# Mutating a minibinder against a DUF3347 protein

The target, a DUF3347 domain-containing protein from Bacteroidota: MKNLKISIAAMLLLVSLTNAQEKEKMNHDHSKMNMDGMGNNTMLMAPEFNSQQLAVSYEHYIMIKTALVSSDSNEAKKEAKLLTASLKEVKGAETASNAAKIIENTEDLKSQRIAFSELSDAMAVLVKGNLKSGMIYKDFCPMALGGGAYWLSSEKEILNPYLGDKMLKCGNTESIIK

The starting binder, a 75-residue minibinder with three helices: GDEDPQAEDFDIKSEEDYQAKLRVLERHKEQVLKRLRNSGDPDERELAEDAEENQDEFREVFQEYAERRLRELAQ

Modelled complex:
């Protein structure tokens, strides 16, 4: 029984140390992440924008996507209000702003997802050519909204914002925006 | 209460509907894999392996869902 207790404690310590080091390295200061590729790969692949206003808008876009993945219309509405506000500072954002306003002004998840498809197309146009570094995945599910729909993601994992929990994995990355 | 309204739009309504949806998924898979494998972007070529794995996983889930729905419709 001593060996089992030692093994359990060692396992917990190893997991805790790796998780803590990964999070600490990814927050703000990366002086401890010299040559580690795993945590650095996540940070290096994250999109950096030529414009802070576009960066803030993209963050709110991603939060809308995440809310729709979880079928959370209230959170999608809240993040859409923030996105609409941030898009006022982004040149050429009229189409994206109009779609975000639709999401902001309804609690109906289906209406939000229809508008989110329009928003995703508009955001793809806004971010193209405006990345300083990193990449954005442009994903598509042919079963979404009756004829297929796109979304943008900072993660390789396919989490479908249109089809709810039962079909989260529907889709493929069609291209990378750099 | 919170039935996801998009689940109805994705719903399987018949064996013929299932087969039609499966054909759409397989065609899209082949188009994506062909494009990614032949991309000049090495990051896109790397995604081809992920696209294959993701589609296999989804196909299994979709088949299980379709079988359940078709049994329900037969009642």
């Amino acid at each position: 029984m001593k060996n089992l207790k030692i093994s359990i404690a060692a396992m917990l310590l190893l997991v805790s140390l790796t998780n803590a080091q990964e999070k600490e390295k990814m927050n703000h200061d990366h002086s401890k992440m010299n040559m580690d590729g795993m945590g650095n790969n996540t940070m290096l692949m994250a999109p950096e924008f030529n414009s802070q206003q576009l960066a803030v808008s993209y963050e709110h876009y991603i939060m809308i996507k995440t809310a729709l993945v979880s079928s959370d219309s209230n959170e999608a509405k809240k993040e859409a209000k923030l996105l609409t506000a941030s898009l006022k500072e982004v040149k050429g954002a009229e189409t994206a702003s109009n779609a975000a306003k639709i999401i902001e002004n309804t609690e109906d998840l289906k209406s939000q997802r229809i508008a989110f498809s329009e928003l995703s197309d508009a955001m793809a146009v806004l971010v193209k050519g405006n990345l300083k570094s990193g990449m954005i995945y442009k994903d598509f599910c042919p079963m979404a909204l009756g004829g297929g729909a796109y979304w943008l993601s900072s993660e390789k994992e396919i989490l479908n914002p249109y089809l709810g929990d039962k079909m989260l994995k529907c889709g493929n990355t069609e291209s990378i925006i750099k | 209460g919170d039935e996801d309204p998009q689940a109805e739009d994705f719903d399987i309504k018949s064996e013929e509907d299932y087969q039609a949806k499966l054909r759409v998924l397989e065609r899209h898979k082949e188009q994506v894999l062909k494009r990614l494998r032949n991309s000049g972007d090495p990051d896109e070529r790397e995604l081809a392996e992920d696209a294959e794995e993701n589609q296999d996983e989804f196909r299994e889930v979709f088949q299980e869902y379709a079988e359940r729905r078709l049994r329900e419709l037969a009642q």

The site centres on the target's hydrophobic Pro142, Met143, Leu163 and Met167. Lys110 and Arg113 lie at one end, and a strand from Asn172 to Ile176, followed by Lys178, at the other. Ser71 and residues numbered above 75 are the target's; the rest are the binder's unless noted.

All structures and effects on binding come from computer prediction, not measurement. Each variant is made from, and compared with, the best design so far.

## Around Met167 and Asn172

Gln6 packs on Arg113, and Val61 grazes Lys166. Does the Gln6Glu/Val61Glu variant hold the target more tightly? Seemingly yes, by prediction, and both mutations are kept. Glu6 has no steady contact, but Glu61 lies along residues 167 to 169 and hydrogen-bonds to the Leu168 and Lys169 backbone. Those bonds, impossible for a valine side chain, may help.

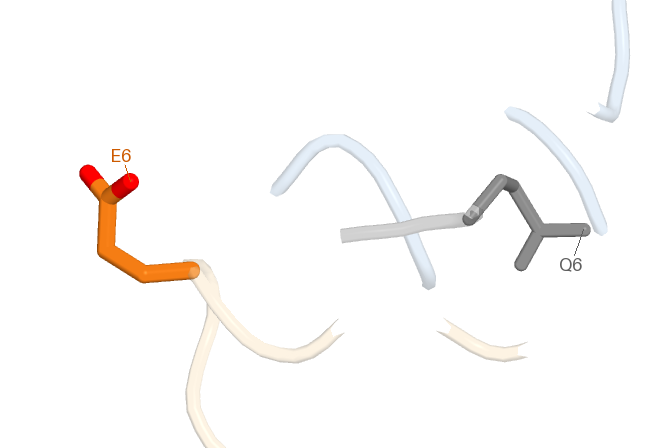
Gln6Glu, with no target residue near enough to draw; close-ups show old side chains gray, new ones orange and target residues blue. The close-ups each come from a single predicted structure, whose polar contacts are dashed; the description keeps to bonds found in a majority of the models.

His28 packs on Phe140 and Pro142 and hydrogen-bonds to Asn172 and Glu174, while Phe62 touches Met167. How does His28Thr/Phe62Trp change predicted affinity? It probably lowers it sharply. No reliable pose emerges, so contacts cannot explain the drop.

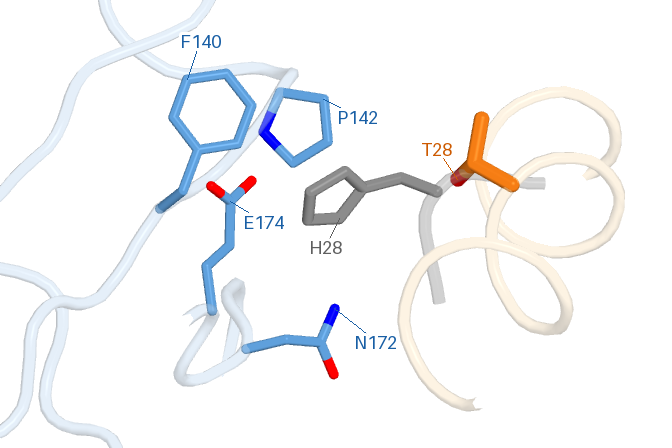
His28Thr overlaid on the earlier pose, beside Phe140, Pro142, Asn172 and Glu174.

Leu36 skims Thr173 and Glu174, and Ala51 has no regular partner. If the budget covers only improvements, does Leu36Ala/Ala51Gly qualify? It doesn't; computed binding is about flat. Neither new residue makes lasting contact, suggesting that the old side chains contribute little here.

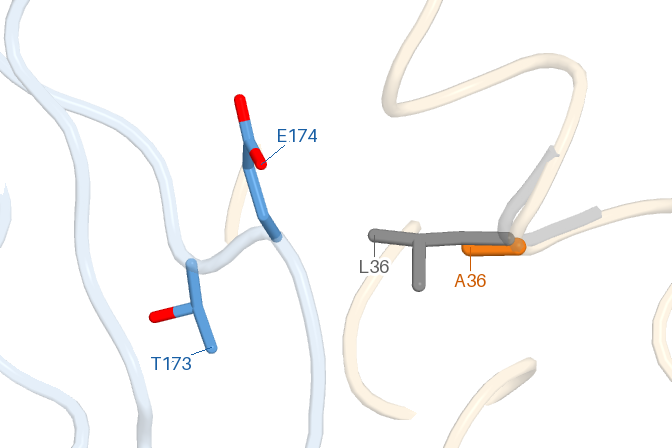
Leu36Ala near Thr173 and Glu174.

His28 sits against Phe140, Pro142, Asn172 and Glu174, while Glu52 and Gln55 lack steady contacts. Does His28Thr/Glu52Arg/Gln55His grip more tightly? The prediction says yes, and all three are carried forward. Thr28 keeps only Phe140 and Pro142, His55 brushes Asn172, and Arg52 stays free. Elsewhere, Phe62 reaches Met143 and Asn54 bonds to the Gly171 backbone. No single mutation can be credited, but histidine's hydrogen bonds appear dispensable.

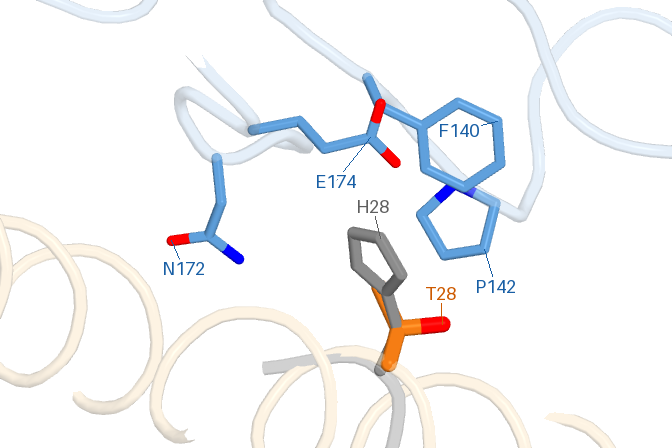
His28Thr with Phe140, Pro142, Asn172 and Glu174.

## Along the target's strand

Leu36 lightly touches Thr173 and Glu174, as Ala51 now does Asn172. What does Leu36Phe/Ala51Pro do to affinity? It probably lowers it greatly, and the model finds no convincing pose. Proline lacks the backbone NH that a helix needs and may distort helix 3, though phenylalanine's bulk could also matter.

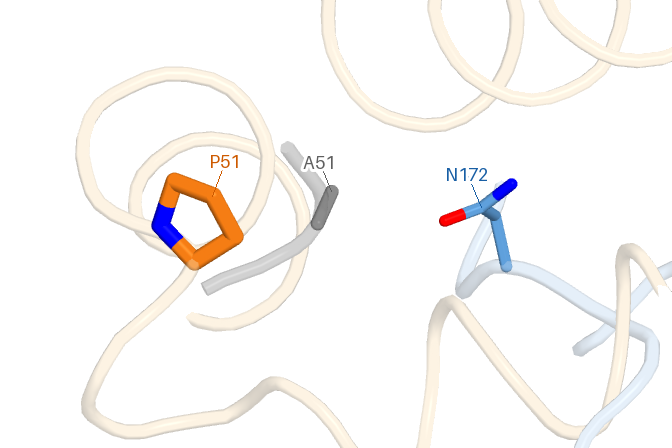
Ala51Pro overlaid on the earlier pose, near Asn172.

Asp4 bonds to Ser71 and pairs with Arg113; Glu44 packs on Ser175 and Ile176 and bonds to the latter's backbone. Does Asp4Glu/Glu44Asp earn a place in the budget? It doesn't; predicted binding falls steeply. Glu4 loses both partners, and Asp44 hardly reaches Ile176. Charge is conserved, so side-chain length is the likely issue.

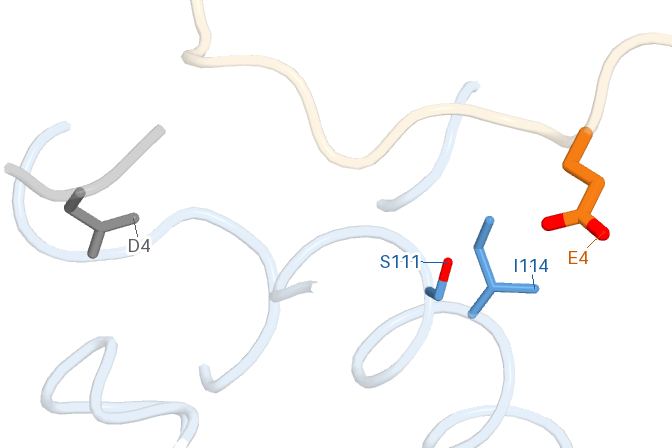
Asp4Glu in overlay, with Ser111 and Ile114.

Glu44 rests on Ser175 and Ile176, while Glu46 has no steady partner. Does Glu44Leu/Glu46Gln hold on better? Seemingly not; its modelled grip loosens. Leu44 keeps the packing but cannot make the hydrogen bond, Gln46 stays free, and the binder shifts. Position 44 may need both reach and a polar tip.

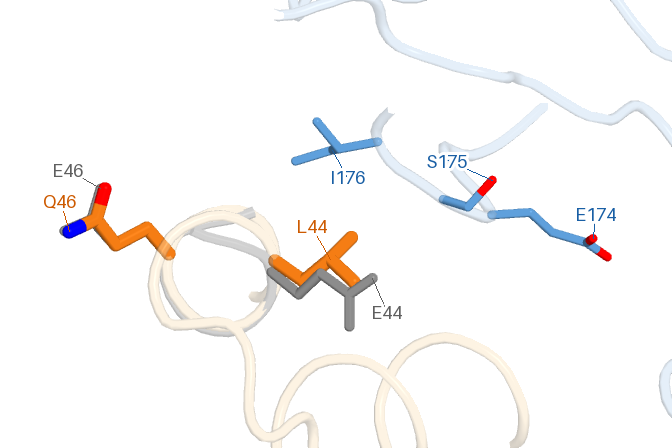
Glu44Leu/Glu46Gln in overlay, by Glu174, Ser175 and Ile176.

## The methionine patch and its surroundings

Glu6 packs on Tyr162 and Leu163, Phe10 on Met143, Leu163 and Met167, and Phe58 on Met167, Lys169 and Cys170. How does Glu6Gln/Phe10Leu/Phe58Leu affect affinity? It is predicted to lower it. Gln6 keeps only Leu163, Leu10 trades Met143 for Lys166, and Leu58 loses Met167. Aromatic rings pack well against methionine, so removing two may leave this patch poorly covered.

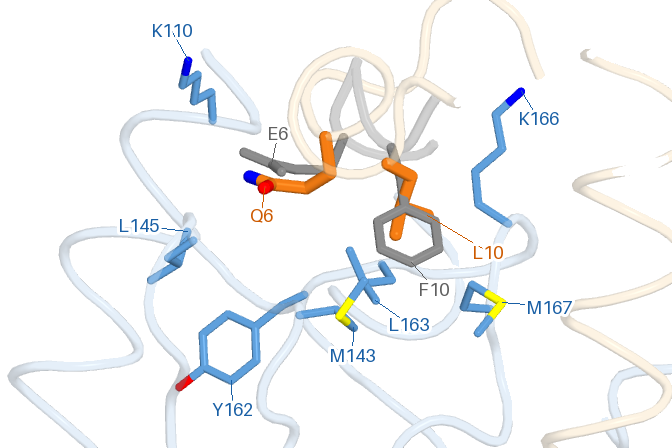
Glu6Gln/Phe10Leu among Lys110, Met143, Leu145, Tyr162, Leu163, Lys166 and Met167.

Leu25 packs on Met143, Asp41 forms a salt bridge with Lys178, and Glu61 now only grazes Lys169. Is Leu25Ala/Asp41Thr/Glu61Gln worth funding? It isn't; computed binding goes down. Ala25 just brushes Pro142, Thr41 loses the bridge, and the pose moves. Gln61 bonds to the Leu168 and Lys169 backbone, apparently without making up for those losses.

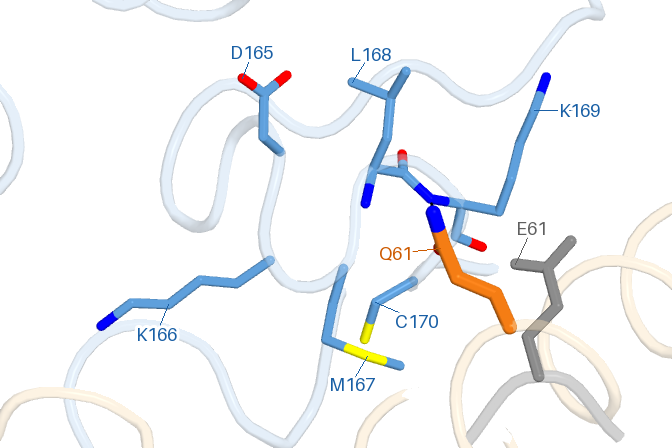
Glu61Gln beside target residues Asp165 to Cys170.

Glu6 touches Tyr162 and Leu163, Phe10 covers Leu163 and both methionines, and Arg35 pairs with Glu174. Does Glu6Asp/Phe10Val/Arg35Lys bind more tightly? Seemingly not; its predicted grip stays similar. Asp6 disengages and Lys35 barely meets the strand, but Val10 keeps all three hydrophobic partners. Position 10 apparently needs no ring, which casts suspicion on Phe58Leu in the earlier loss.

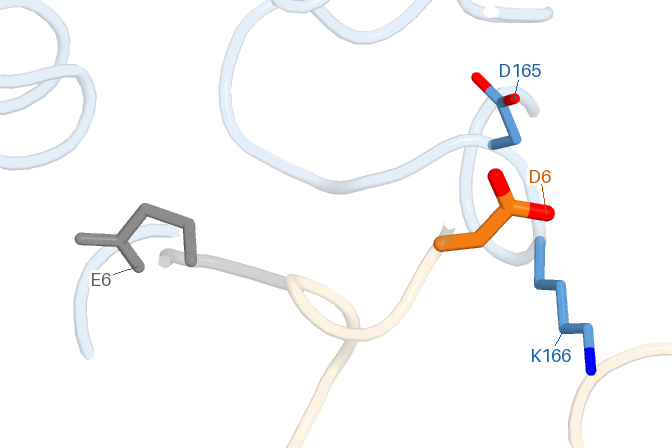
Glu6Asp in overlay, with Asp165 and Lys166.

Ile12, in a loop, has no steady contact, and Phe62 packs on Met143. What does Ile12Val/Phe62Trp do to affinity? It probably raises it, by prediction, and both mutations are kept. Val12 stays free, while Trp62 spans Met143 and Met167, plausibly thanks to its larger ring. Asp4 and Pro5 lose their contacts. Thr28 and Trp62 fared badly together before, so their effect seems to depend on the surrounding sequence.

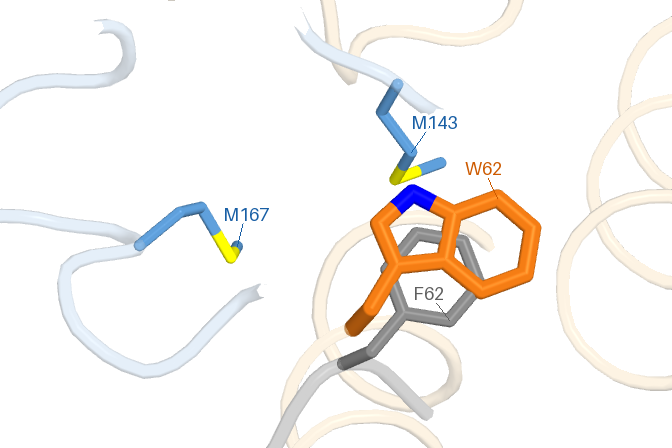
Phe62Trp with Met143 and Met167.

## The edge near Lys110 and Arg113

Glu6 now bonds to Ser71 and pairs with Arg113, despite the like-charged Asp165 nearby, and His55 grazes Asn172. Does Glu6Phe/His55Gln qualify for the budget? It doesn't; predicted binding drops sharply. Gln55 packs on Asn172, but Phe6 finds no partner and the binder shifts. With Glu6 filling Asp4's former role, losing its charge is probably costly.

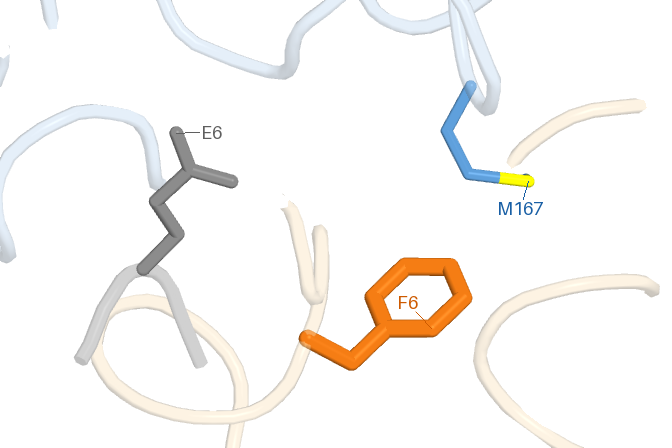
Glu6Phe in overlay, with Met167.

Asp9 pairs with Lys110, packs on Ala144 and Leu163 and bonds to the Leu145 backbone; Tyr65 lies on Met167. Does Asp9Asn/Tyr65Phe hold more tightly? Seemingly not; its computed grip is far looser, with no dependable pose. Either the lost charge opposite Lys110 or the lost tyrosine hydroxyl could be responsible.

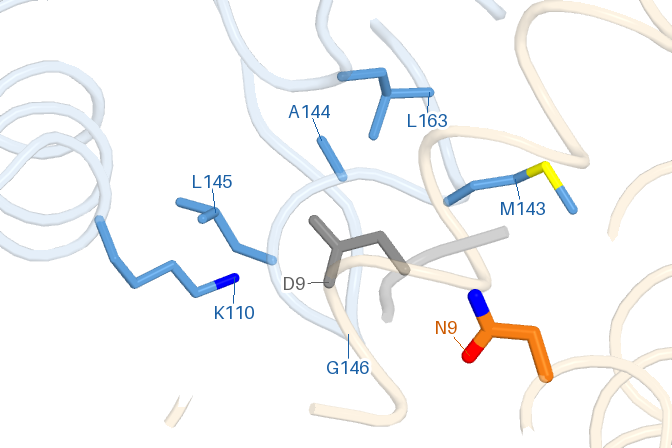
Asp9Asn overlaid on the earlier pose, among Lys110, Met143 to Gly146, and Leu163.

Glu6 engages Ser71 and Arg113, Asp43 meets Met135 and pairs with Lys178, and Tyr65 touches Met167. How does Glu6Asp/Asp43Glu/Tyr65Phe change predicted affinity? It probably lowers it greatly. Both acids disengage, the pose changes, and Phe65 lands on the target's Ala10, outside the site. Asp6 was tolerated before position 6 held Arg113 and may now be too short. Tyr65Phe, common to two large drops, is also suspect.

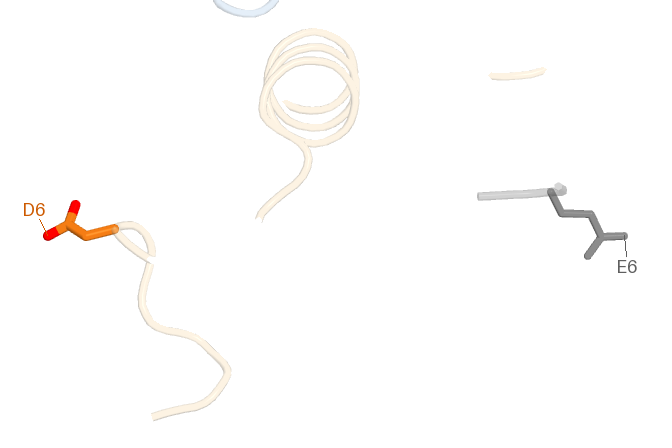
Glu6Asp in overlay, with no target residue near enough to draw.

## Pro142, the strand and the binder's outer surface

Phe10 packs on Leu163 and Met167, and Thr28 on Phe140 and Pro142. Does Phe10Tyr/Thr28Tyr merit the expense? It doesn't; modelled binding is roughly flat. Tyr10 keeps the same partners, and Tyr28 adds hydrogen bonds to the Phe140 and Asn172 backbone. These may merely replace bonds to water.

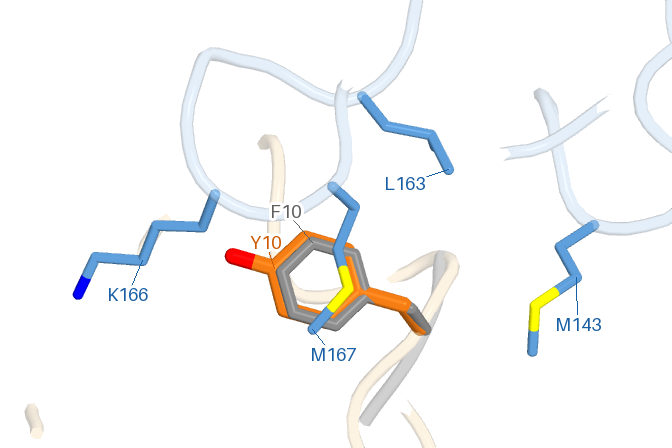
Phe10Tyr with Met143, Leu163, Lys166 and Met167.

Leu25 touches Met143, Leu36 skims the strand, and Leu47 nestles among Tyr137, Lys156, Thr173 and Ile176. Does Leu25Tyr/Leu36Ile/Leu47Ala grip better? Seemingly not; its predicted hold is much weaker. Tyr25 adds Pro142 and Ile36 changes little, but Ala47 keeps only Thr173 and the binder shifts. The space Leu47 vacates is a likely cause, though tyrosine's bulk may contribute.

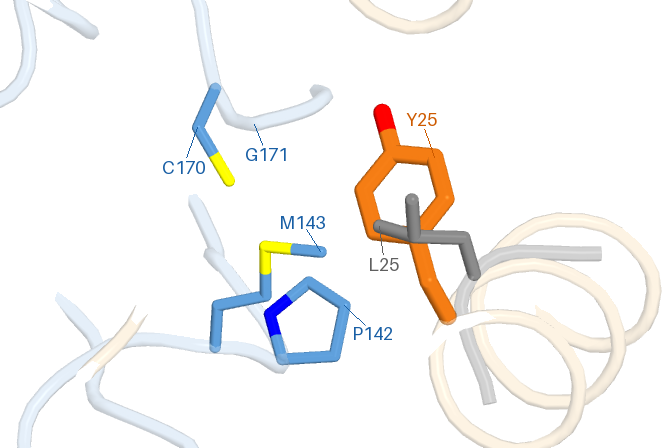
Leu25Tyr beside Pro142, Met143, Cys170 and Gly171.

Neither Ser14 nor Pro42 steadily touches the target. How does Ser14Asp/Pro42Glu change affinity? The prediction leaves it about unchanged. Neither acid finds a partner, so the added charge probably just faces solvent.

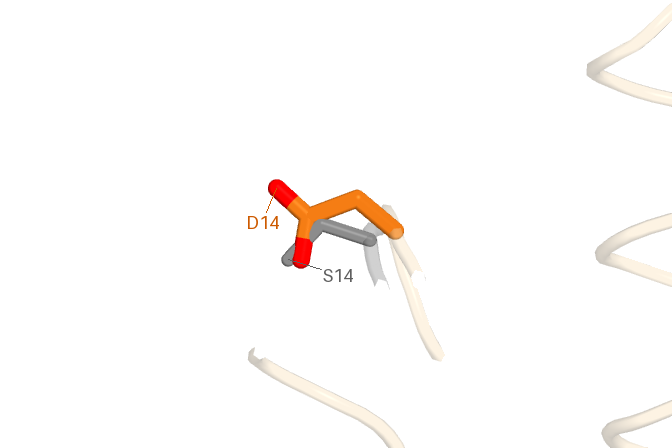
Ser14Asp, with no target residue near enough to draw.

Ala51 packs on Asn172, Glu61 grazes Lys166, and Tyr65 rests on Met167. Does Ala51Glu/Glu61Ile/Tyr65Gln make the budget? It doesn't; computed binding goes down. Glu51 gains hydrogen bonds to Asn172 and Thr173, but Ile61 makes no steady contact and Gln65 only brushes Lys166. Losing the ring on Met167 may outweigh the new bonds.

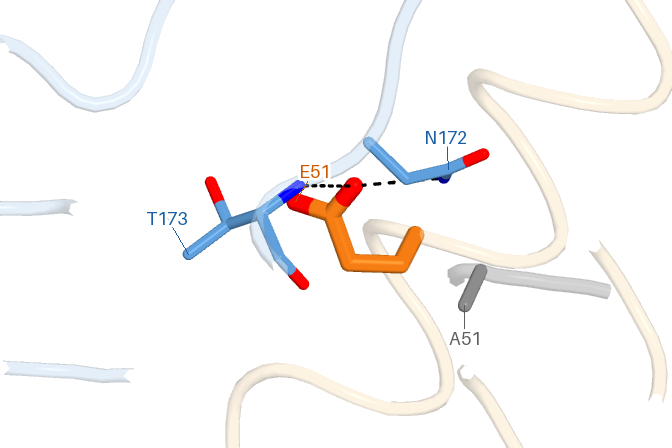
Ala51Glu with Asn172 and Thr173.

## The whole interface

The best design overall carries Gln6Glu/Ile12Val/His28Thr/Glu52Arg/Gln55His/Val61Glu/Phe62Trp. It is predicted to bind far better than the start, with a confidently modelled interface.

Its sequence: GDEDPEAEDFDVKSEEDYQAKLRVLERTKEQVLKRLRNSGDPDERELAEDARENHDEFREEWQEYAERRLRELAQ

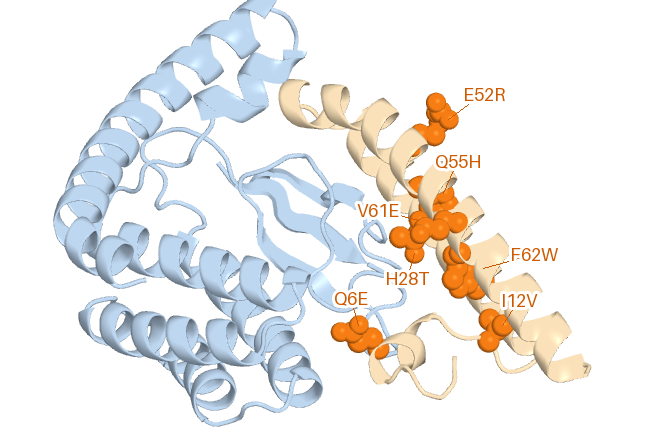
The final complex, with the target pale blue, the binder pale orange and side chains that differ from the start as orange spheres.

What does this target want from a binder? Mutations came in groups, so each preference is an inference. The predictions favor aromatic cover over Met143 and Met167 from Phe58, Trp62 and Tyr65, supported by Leu25 and a hydrophobic residue at position 10. Leu47 fills the space by Tyr137 and Ile176, and threonine suffices at position 28 against Phe140 and Pro142.

Around this core, they favor acids of the appropriate length: Glu6 for Arg113, Asp9 for Lys110, Asp41 and Asp43 for Lys178, and Glu44 for the Ile176 backbone. They disfavor resizing or neutralizing these acids, shrinking Leu47 or Phe58, replacing Tyr65, and putting proline inside helix 3. Extra hydrogen bonds near Asn172 and extra charge away from the site bring no predicted gain in the variants tried.